Reading a minibinder's interface with a short-chain dehydrogenase/reductase

The binder covers a broad surface of its target, a short-chain dehydrogenase/reductase (SDR) from Pseudomonadota: two strands lined with hydrophobic side chains, and nearby loops and helices bearing a tryptophan and several arginines. The first strand of the 91-residue binder pairs with both target strands. All structures and binding changes here are computed predictions, not laboratory observations.

Target sequence: MGPGNGRAFAQRFVAGGYQVALCARRQEIVEAEAKALGEAAAGYVVDATDDRSMEDCFRAIEREQGPIDTLIYNAGNAKWGTIDDIAPAELLPGFDVNVAGLVRATQSVLPGMRARGTGNIIVVGAGAALRGRPATLGFAAAKAAQRSAAQSLARQLGPEGIHVALLILDGVIDIETTMARMSDKPKEFFLAAAGIADAAFTLTEQDKQAWTFELDLRPYVENW

Starting binder: KQVVIILSDMQVHEYGDNYEIVVDVKGEDLAAVVDTDHPGFLKIFDALQKINDLLDDPDYDEEELEKLIEEFDKLYEQYEKEKKEEEEKKQ

Predicted complex (target, then binder):
């Protein structure tokens, strides 16, 4: 599991009174993380690139934990390298996880959200969606496509009472191992996972007449 | 109320030319922070990718995992040494 952001999201939503379903590809990891969070959390196995896996996962969640109020899509994958390193076909897996996977997860939550006339879909993006760099060719393309897909979802689903928002994360996250490797950097250098989680929770509480679509999160000292 | 959180096994976070690459290895983070303009970047990313790919096999070989982690550690140590030398030349 993405221990920095994923754990922070889960902790914040448990503290906010939510039941949490943690979903990832590896059973041992999601079960351990859910156990650490207590009775308000459960782990589920999902492959974001597989229609059946996504459908089965969300069906189990709804059966075991009830209706889904909020989806946080924090999955991504990419091939890294410049134009000299990347074969065209190597772009497709990143698109599948970042874009098609978002569509699969959204399709899974929509029937319930539409029946209730309410819901939140929070897409976790990256600065690469806004700025391509030579070695981020694949990652940036996938994240830019994800951003565009999130806009389409927001424009269609907003009038149905479903809040779609995109978090653009631009910073090195304050993960313990990362901070240990960058011990010469002060705490202010890092983008706080807890702050990201607070922002996500705040989005779920916004007045419908003042919904955020896109929110950039950066540590305040960043020169961007 | 219920939240569903969909996660990756490998995560990447961008700050300028630097990238934080994180792989979840059996519940513990293995991370690197790399400059994509540095020639060692792809080797470090590829080393982490190999570890992540090995963990997709439910019957993965523990000895191979340990070997890949040792290879990553050596590459990252060399990368940090080269970056330090580059910074000293700027002074």
């Amino acid at each position: 599991m993405g221990p920095g952001n994923g754990r922070a999201f889960a902790q914040r939503f448990v503290a906010g009174g939510y039941q949490v379903a943690l979903c990832a590809r590896r059973q041992e990891i999601v079960e351990a993380e859910a156990k650490a969070l207590g009775e308000a959390a459960a782990g589920y196995v999902v492959d974001a690139t597989d229609d059946r896996s996504m459908e089965d996962c969300f069906r189990a969640i709804e059966r075991e934990q009830g209706p889904i109020d909020t989806l946080i899509y924090n999955a991504g994958n990419a091939k890294w390298g410049t134009i000299d390193d990347i074969a065209p076909a190597e772009l497709l897996p990143g698109f599948d996880v970042n874009v098609a996977g978002l569509v699969r997860a959204t399709q899974s939550v929509l029937p319930g959200m539409r029946a209730r006339g309410t819901g939140n879909i929070i897409v976790v993006g990256a600065g690469a969606a806004l700025r391509g760099r030579p070695a981020t060719l694949g990652f940036a393309a996938a994240k830019a496509a994800q951003r565009s897909a999130a806009q389409s979802l927001a424009r269609q689903l907003g009038p149905e009472g479903i809040h779609v928002a995109l978090l653009i994360l631009d910073g090195v996250i304050d993960i313990e191992t990362t901070m240990a490797r960058m011990s010469d950097k002060p705490k202010e250098f890092f983008l706080a996972a807890a702050g990201i989680a607070d922002a996500a929770f705040t989005l779920t509480e916004q007045d419908k007449q003042a919904w955020t679509f896109e929110l950039d999160l950066r540590p305040y000292v960043e020169n961007w | 109320k219920q939240v569903v959180i969909i996660l990756s096994d490998m995560q990447v976070h961008e700050y300028g030319d630097n990238y934080e690459i994180v792989v979840d290895v059996k519940g513990e983070d293995l991370a690197a922070v790399v400059d994509t303009d540095h020639p060692g970047f792809l080797k470090i990313f590829d080393a982490l990718q190999k570890i992540n790919d090995l963990l997709d096999d439910p019957d993965y070989d523990e000895e191979e995992l340990e070997k890949l982690i040792e290879e990553f550690d050596k590459l990252y140590e060399q990368y940090e040494k080269e970056k330090k030398e580059e910074e000293e030349k700027k002074q």

Binder residues are identified by position, while a letter joined to a number, such as W80, always belongs to the target. Each step is made from, and compared with, the best design so far.

1. Q: Position 29 rests against P3 and I175, and position 73 grazes R181. True or false: D to T at position 29, with D to E at position 73, strengthens binding. A: True, predicted binding improves, and both swaps carry forward. Threonine hydrogen-bonds to the M1 backbone and meets T177, while the longer glutamate forms a salt bridge with R181. Either could supply the gain.

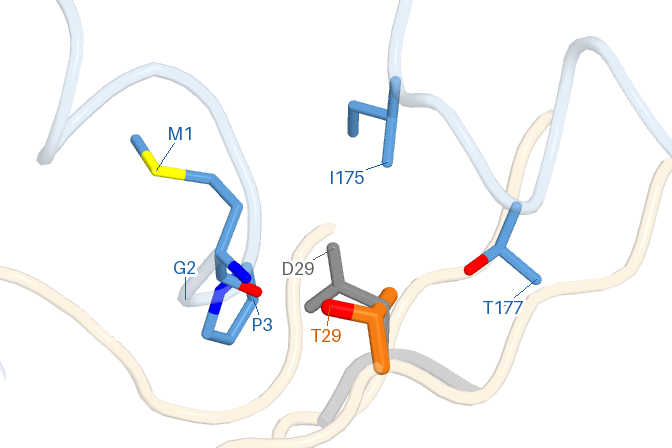
D to T at position 29, with the old side chain gray, the new one orange, and target M1, P3, I175 and T177 blue. Here and below, any dashes link polar atoms that lie close in one sampled model; the description keeps to bonds found in a majority of the models.

2. Q: Position 5, in the first strand, packs against F9, A10, L22 and I72; helical position 76 leans on R181. Is I to A at position 5, with Y to L at position 76, deleterious? A: Yes, modelled binding weakens. Leucine still meets R181, but alanine now sits by F58 and pairs with T70 and I72. The strand appears to slip by one residue, perhaps for lack of a bulky anchor.

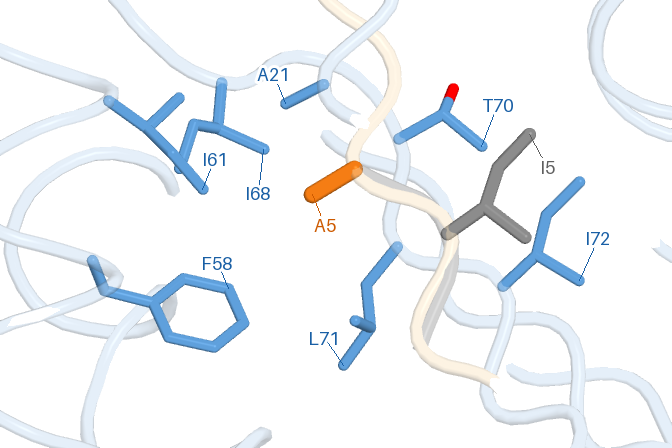
I to A at position 5, with target F58, T70 and I72.

3. Q: I need a binder at least as good as the best design so far. Loop position 26 brushes I29, and position 76 contacts R181. Does K to I at position 26, with Y to D at position 76, clear that bar? A: No, it is predicted to fall short. Isoleucine meets E28, and aspartate bridges to R181 while position 73 loses its own bridge. The two acids may compete for one arginine.

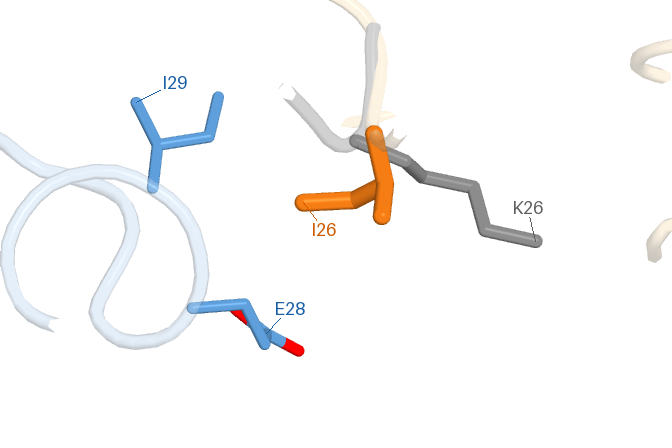
K to I at position 26, with target E28 and I29.

4. Q: Position 5 sits among F9, A10, L22 and I72; position 14, in the second strand, engages A128, R133 and G171. True or false: I to L at position 5, with E to Q at position 14, strengthens binding. A: False; computed binding is essentially unchanged, and neither swap stays. Leucine preserves the hydrophobic packing and adds V20. Glutamine gives up A128 and the R133 salt bridge, but its backbone bond to G171 may suffice.

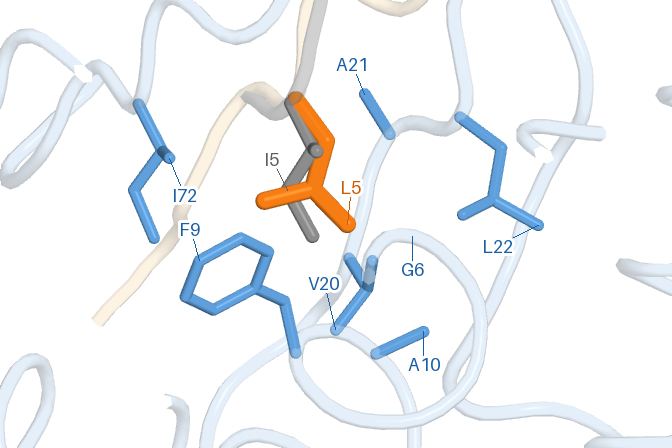
I to L at position 5, with target F9, A10, V20, L22 and I72.

5. Q: Loop position 17 forms a salt bridge with R133, while position 24 touches P3 and I29 near the like-charged E33. Is D to E at position 17, with D to L at position 24, deleterious? A: No, the prediction is neutral, and the pair is set aside. Glutamate hardly contacts R133; leucine keeps the packing, removes the repulsion and bonds to R26 through its backbone. Loss and gain may cancel.

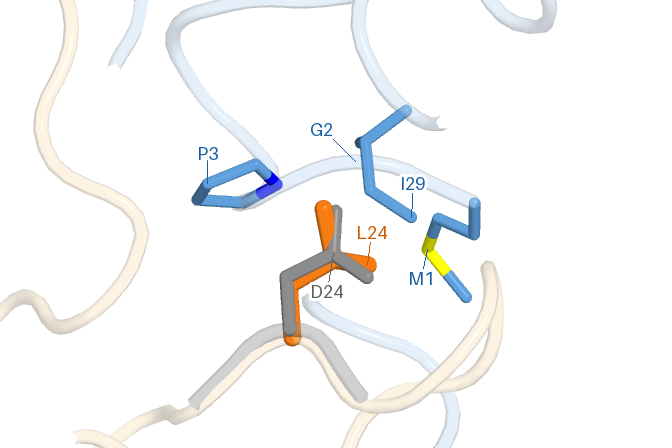
D to L at position 24, with target P3 and I29.

6. Q: Position 11 hydrogen-bonds to the N74 backbone, and helical position 52 to R26. Does Q to N at position 11, with N to Y at position 52, at least match the best design so far? A: No, expected binding falls short. Those bonds vanish, as does position 56's salt bridge with R26. Asparagine is probably too short, and tyrosine, which only skims N77, may be too bulky to sit beside R26.

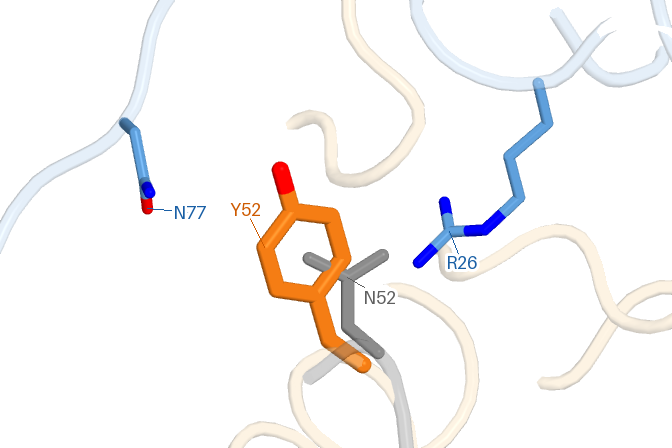
N to Y at position 52, with target R26 and N77.

7. Q: Loop position 9 forms a salt bridge with R26, and helical position 41 lies against A135. True or false: D to M at position 9, with F to H at position 41, strengthens binding. A: False; predicted binding gets far weaker. The binder shifts, with methionine moving to N74 and A75 and histidine scarcely reaching A135. The first strand also changes partners, so disrupted pairing may explain the large loss.

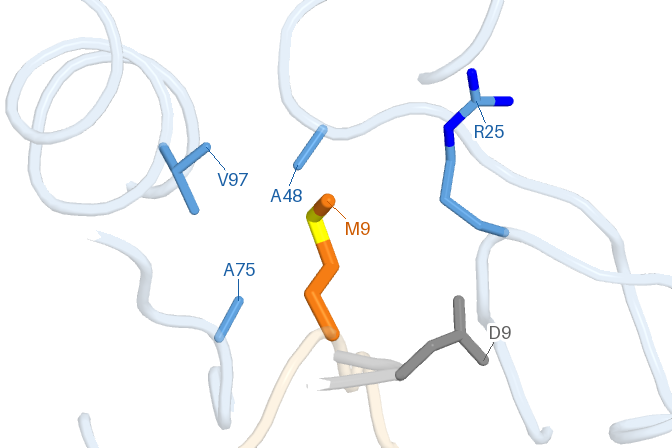
D to M at position 9, with the old binder laid onto the new pose and target R25, A75 and V97.

8. Q: Position 31, in the fourth strand, touches T177 and T178 and bonds through its backbone to R181; helical position 55 rests on R26. Is A to L at position 31, with L to G at position 55, deleterious? A: Yes, computed binding suffers. The new leucine keeps both threonines but loses the R181 bond, and glycine nearly lets go of R26. Crowding or a loosened helix could be responsible.

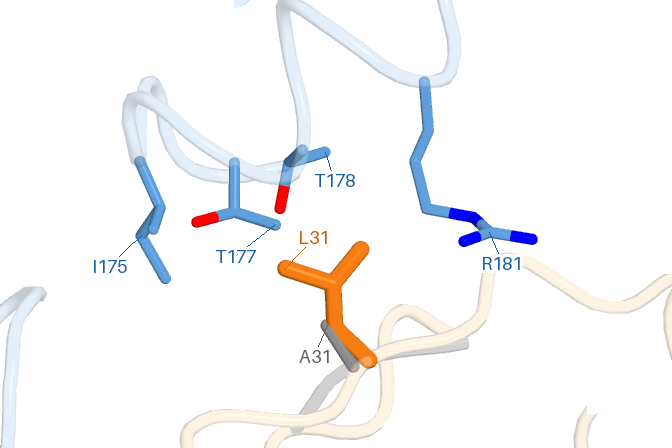
A to L at position 31, with target T177, T178 and R181.

9. Q: Position 17 pairs its charge with R133, and position 31 meets T177, T178 and R181. Does D to L at position 17, with A to I at position 31, hold level with the best design so far? A: No, modelled binding falls short. Isoleucine adds I175 but loses the R181 bond. Leucine lies against R133, whose salt bridges to positions 14 and 17 both disappear. Greasy contacts may be poor substitutes for these polar ones.

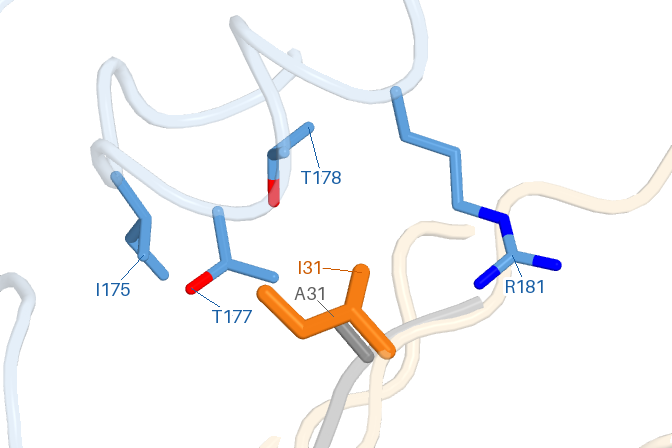
A to I at position 31, with target I175, T177, T178 and R181.

10. Q: Position 26 grazes I29, while position 29 hydrogen-bonds with M1 and T177. True or false: K to R at position 26, with T to I at position 29, strengthens binding. A: False; predicted binding is about the same, so neither is kept. Arginine remains peripheral, and isoleucine's packing against P3 and T177 may offset the lost hydrogen bonds.

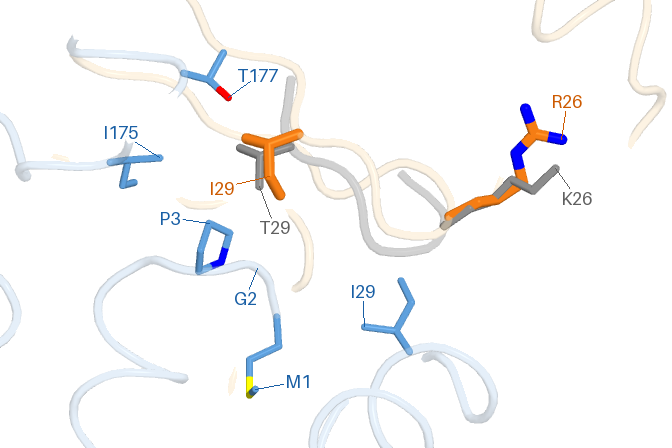
T to I at position 29 and K to R at position 26, with target M1, P3, I29 and T177.

11. Q: Position 20, in the third strand, packs against V172, I173 and T178 and hydrogen-bonds to the latter two. Is E to Q at position 20 deleterious? A: No; it is predicted to be advantageous, and it carries forward. Glutamine keeps both hydrogen bonds, though it no longer packs against T178. The contacts do not clearly explain the gain, but a neutral amide may be easier than a charge to bury beside hydrophobic residues.

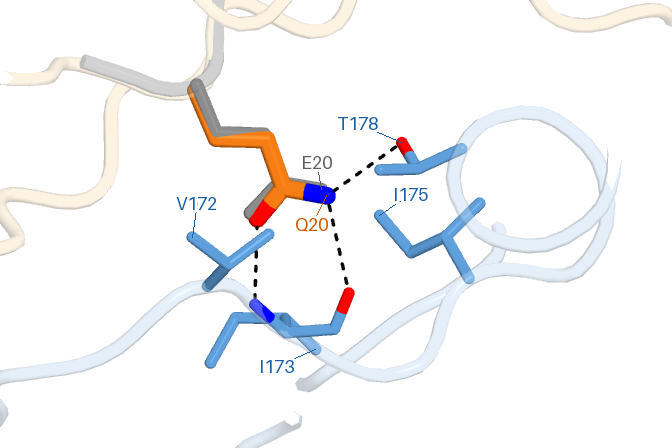
E to Q at position 20, with target V172, I173 and T178.

12. Q: Position 7 ends the first strand, touching G6 and N74 and pairing with C23; loop position 36 touches A135. Does L to S at position 7, with T to V at position 36, clear the bar set by the best design so far? A: Yes, computed binding surpasses it, and both swaps stay. Serine keeps the pairing, meets M1 and hydrogen-bonds to N74, while valine adds W80. Either the polar bond or the hydrophobic contact could account for this.

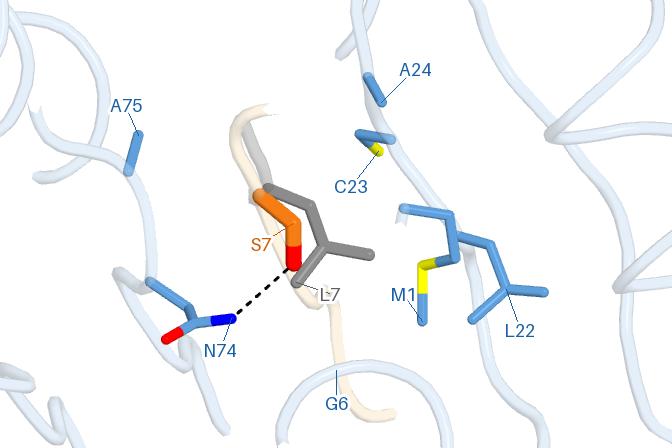
L to S at position 7, with target M1, G6, C23 and N74.

13. Q: Position 6, in the first strand, nestles among M54, F58, L71 and Y73. True or false: I to M at position 6 strengthens binding. A: False; expected binding is essentially unchanged, so isoleucine stays. Methionine keeps the backbone bonds and trades L71 for C23 and V46, suggesting that the pocket accepts either hydrophobic shape.

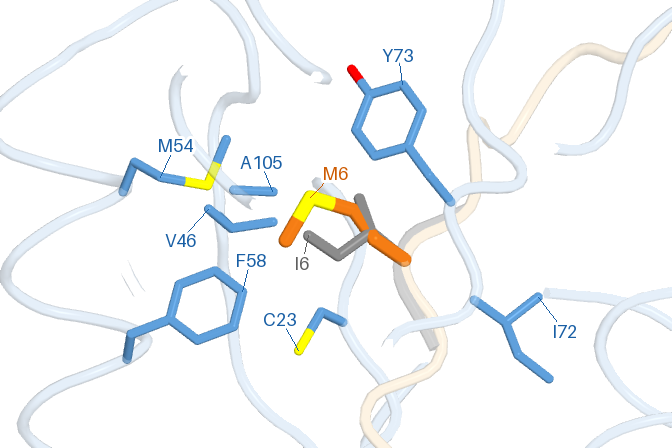
I to M at position 6, with target C23, V46, M54, F58 and Y73.

14. Q: Position 9 bonds to the M1 backbone and bridges to R26, and position 76 rests on R181. Is D to S at position 9, with Y to L at position 76, deleterious? A: No, it is modelled as neutral, and the design stays as it was. Serine hydrogen-bonds to R26 and leucine retains R181, apparently enough despite salt bridges lost at positions 9, 56 and 73. This points toward the alanine as the problem in step 2.

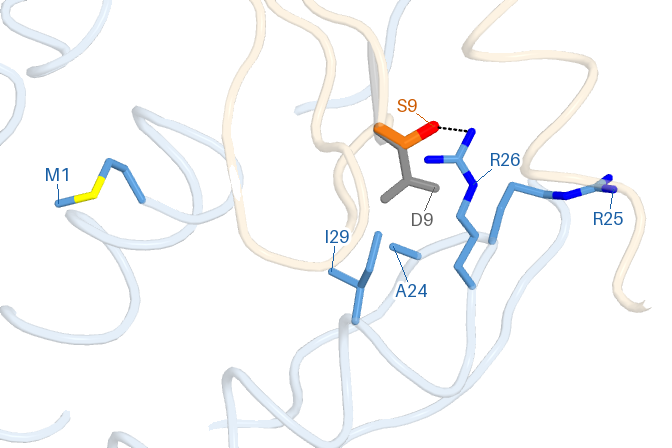
D to S at position 9, with target M1, R25 and R26.

15. Q: Position 7 touches M1, pairs with C23 and hydrogen-bonds to N74. Is the variant with S to D at position 7 at least as good as the best design so far? A: Yes, it matches it in predicted binding, without replacing it. Aspartate keeps those contacts and adds a bond to the G2 backbone, so either small polar residue seems to suit the site.

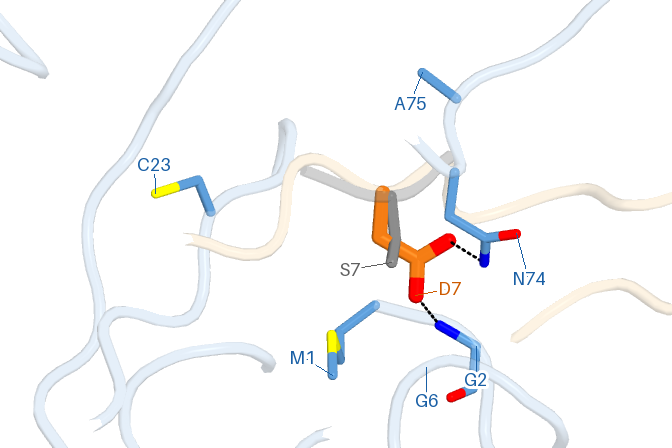
S to D at position 7, with target M1, G2, C23 and N74.

The best design overall comes from step 12 and is predicted to bind far better than the start. It carries L to S at position 7, E to Q at position 20, D to T at position 29, T to V at position 36 and D to E at position 73.

Final binder: KQVVIISSDMQVHEYGDNYQIVVDVKGETLAAVVDVDHPGFLKIFDALQKINDLLDDPDYDEEELEKLIEEFEKLYEQYEKEKKEEEEKKQ

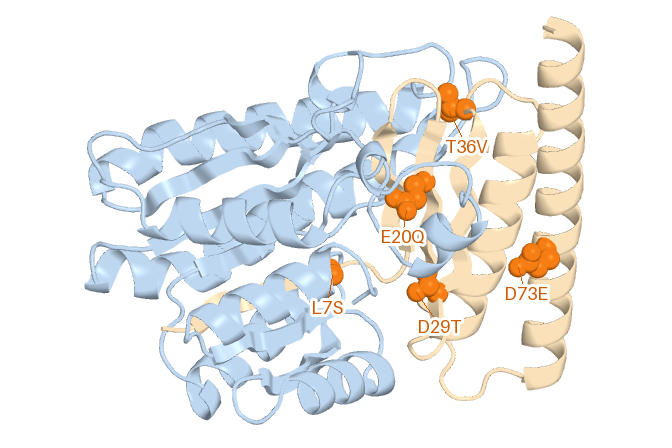
The whole final complex, with the target pale blue, the binder pale orange and side chains that differ from the start as orange spheres.

What does this target want? The predictions favor a first strand paired along both edges, with hydrophobic side chains at positions 3 to 6: isoleucine or leucine at 5, and isoleucine or methionine at 6. They favor a small polar residue at position 7 beside N74, and glutamine over glutamate at position 20. In the best model, hydrophobic or aromatic residues at positions 12, 19, 36, 41, 42 and 45 surround W80, polar or acidic ones at 9, 52 and 56 hold R26, and acids at 73 and 80 meet R181.

The predictions disfavor alanine at position 5, methionine at 9 with histidine at 41, larger side chains at 31, aspartate at 76, and swaps at 52 or 55 that release R26. Each warning comes from a paired swap, so the blame on any single residue remains an inference.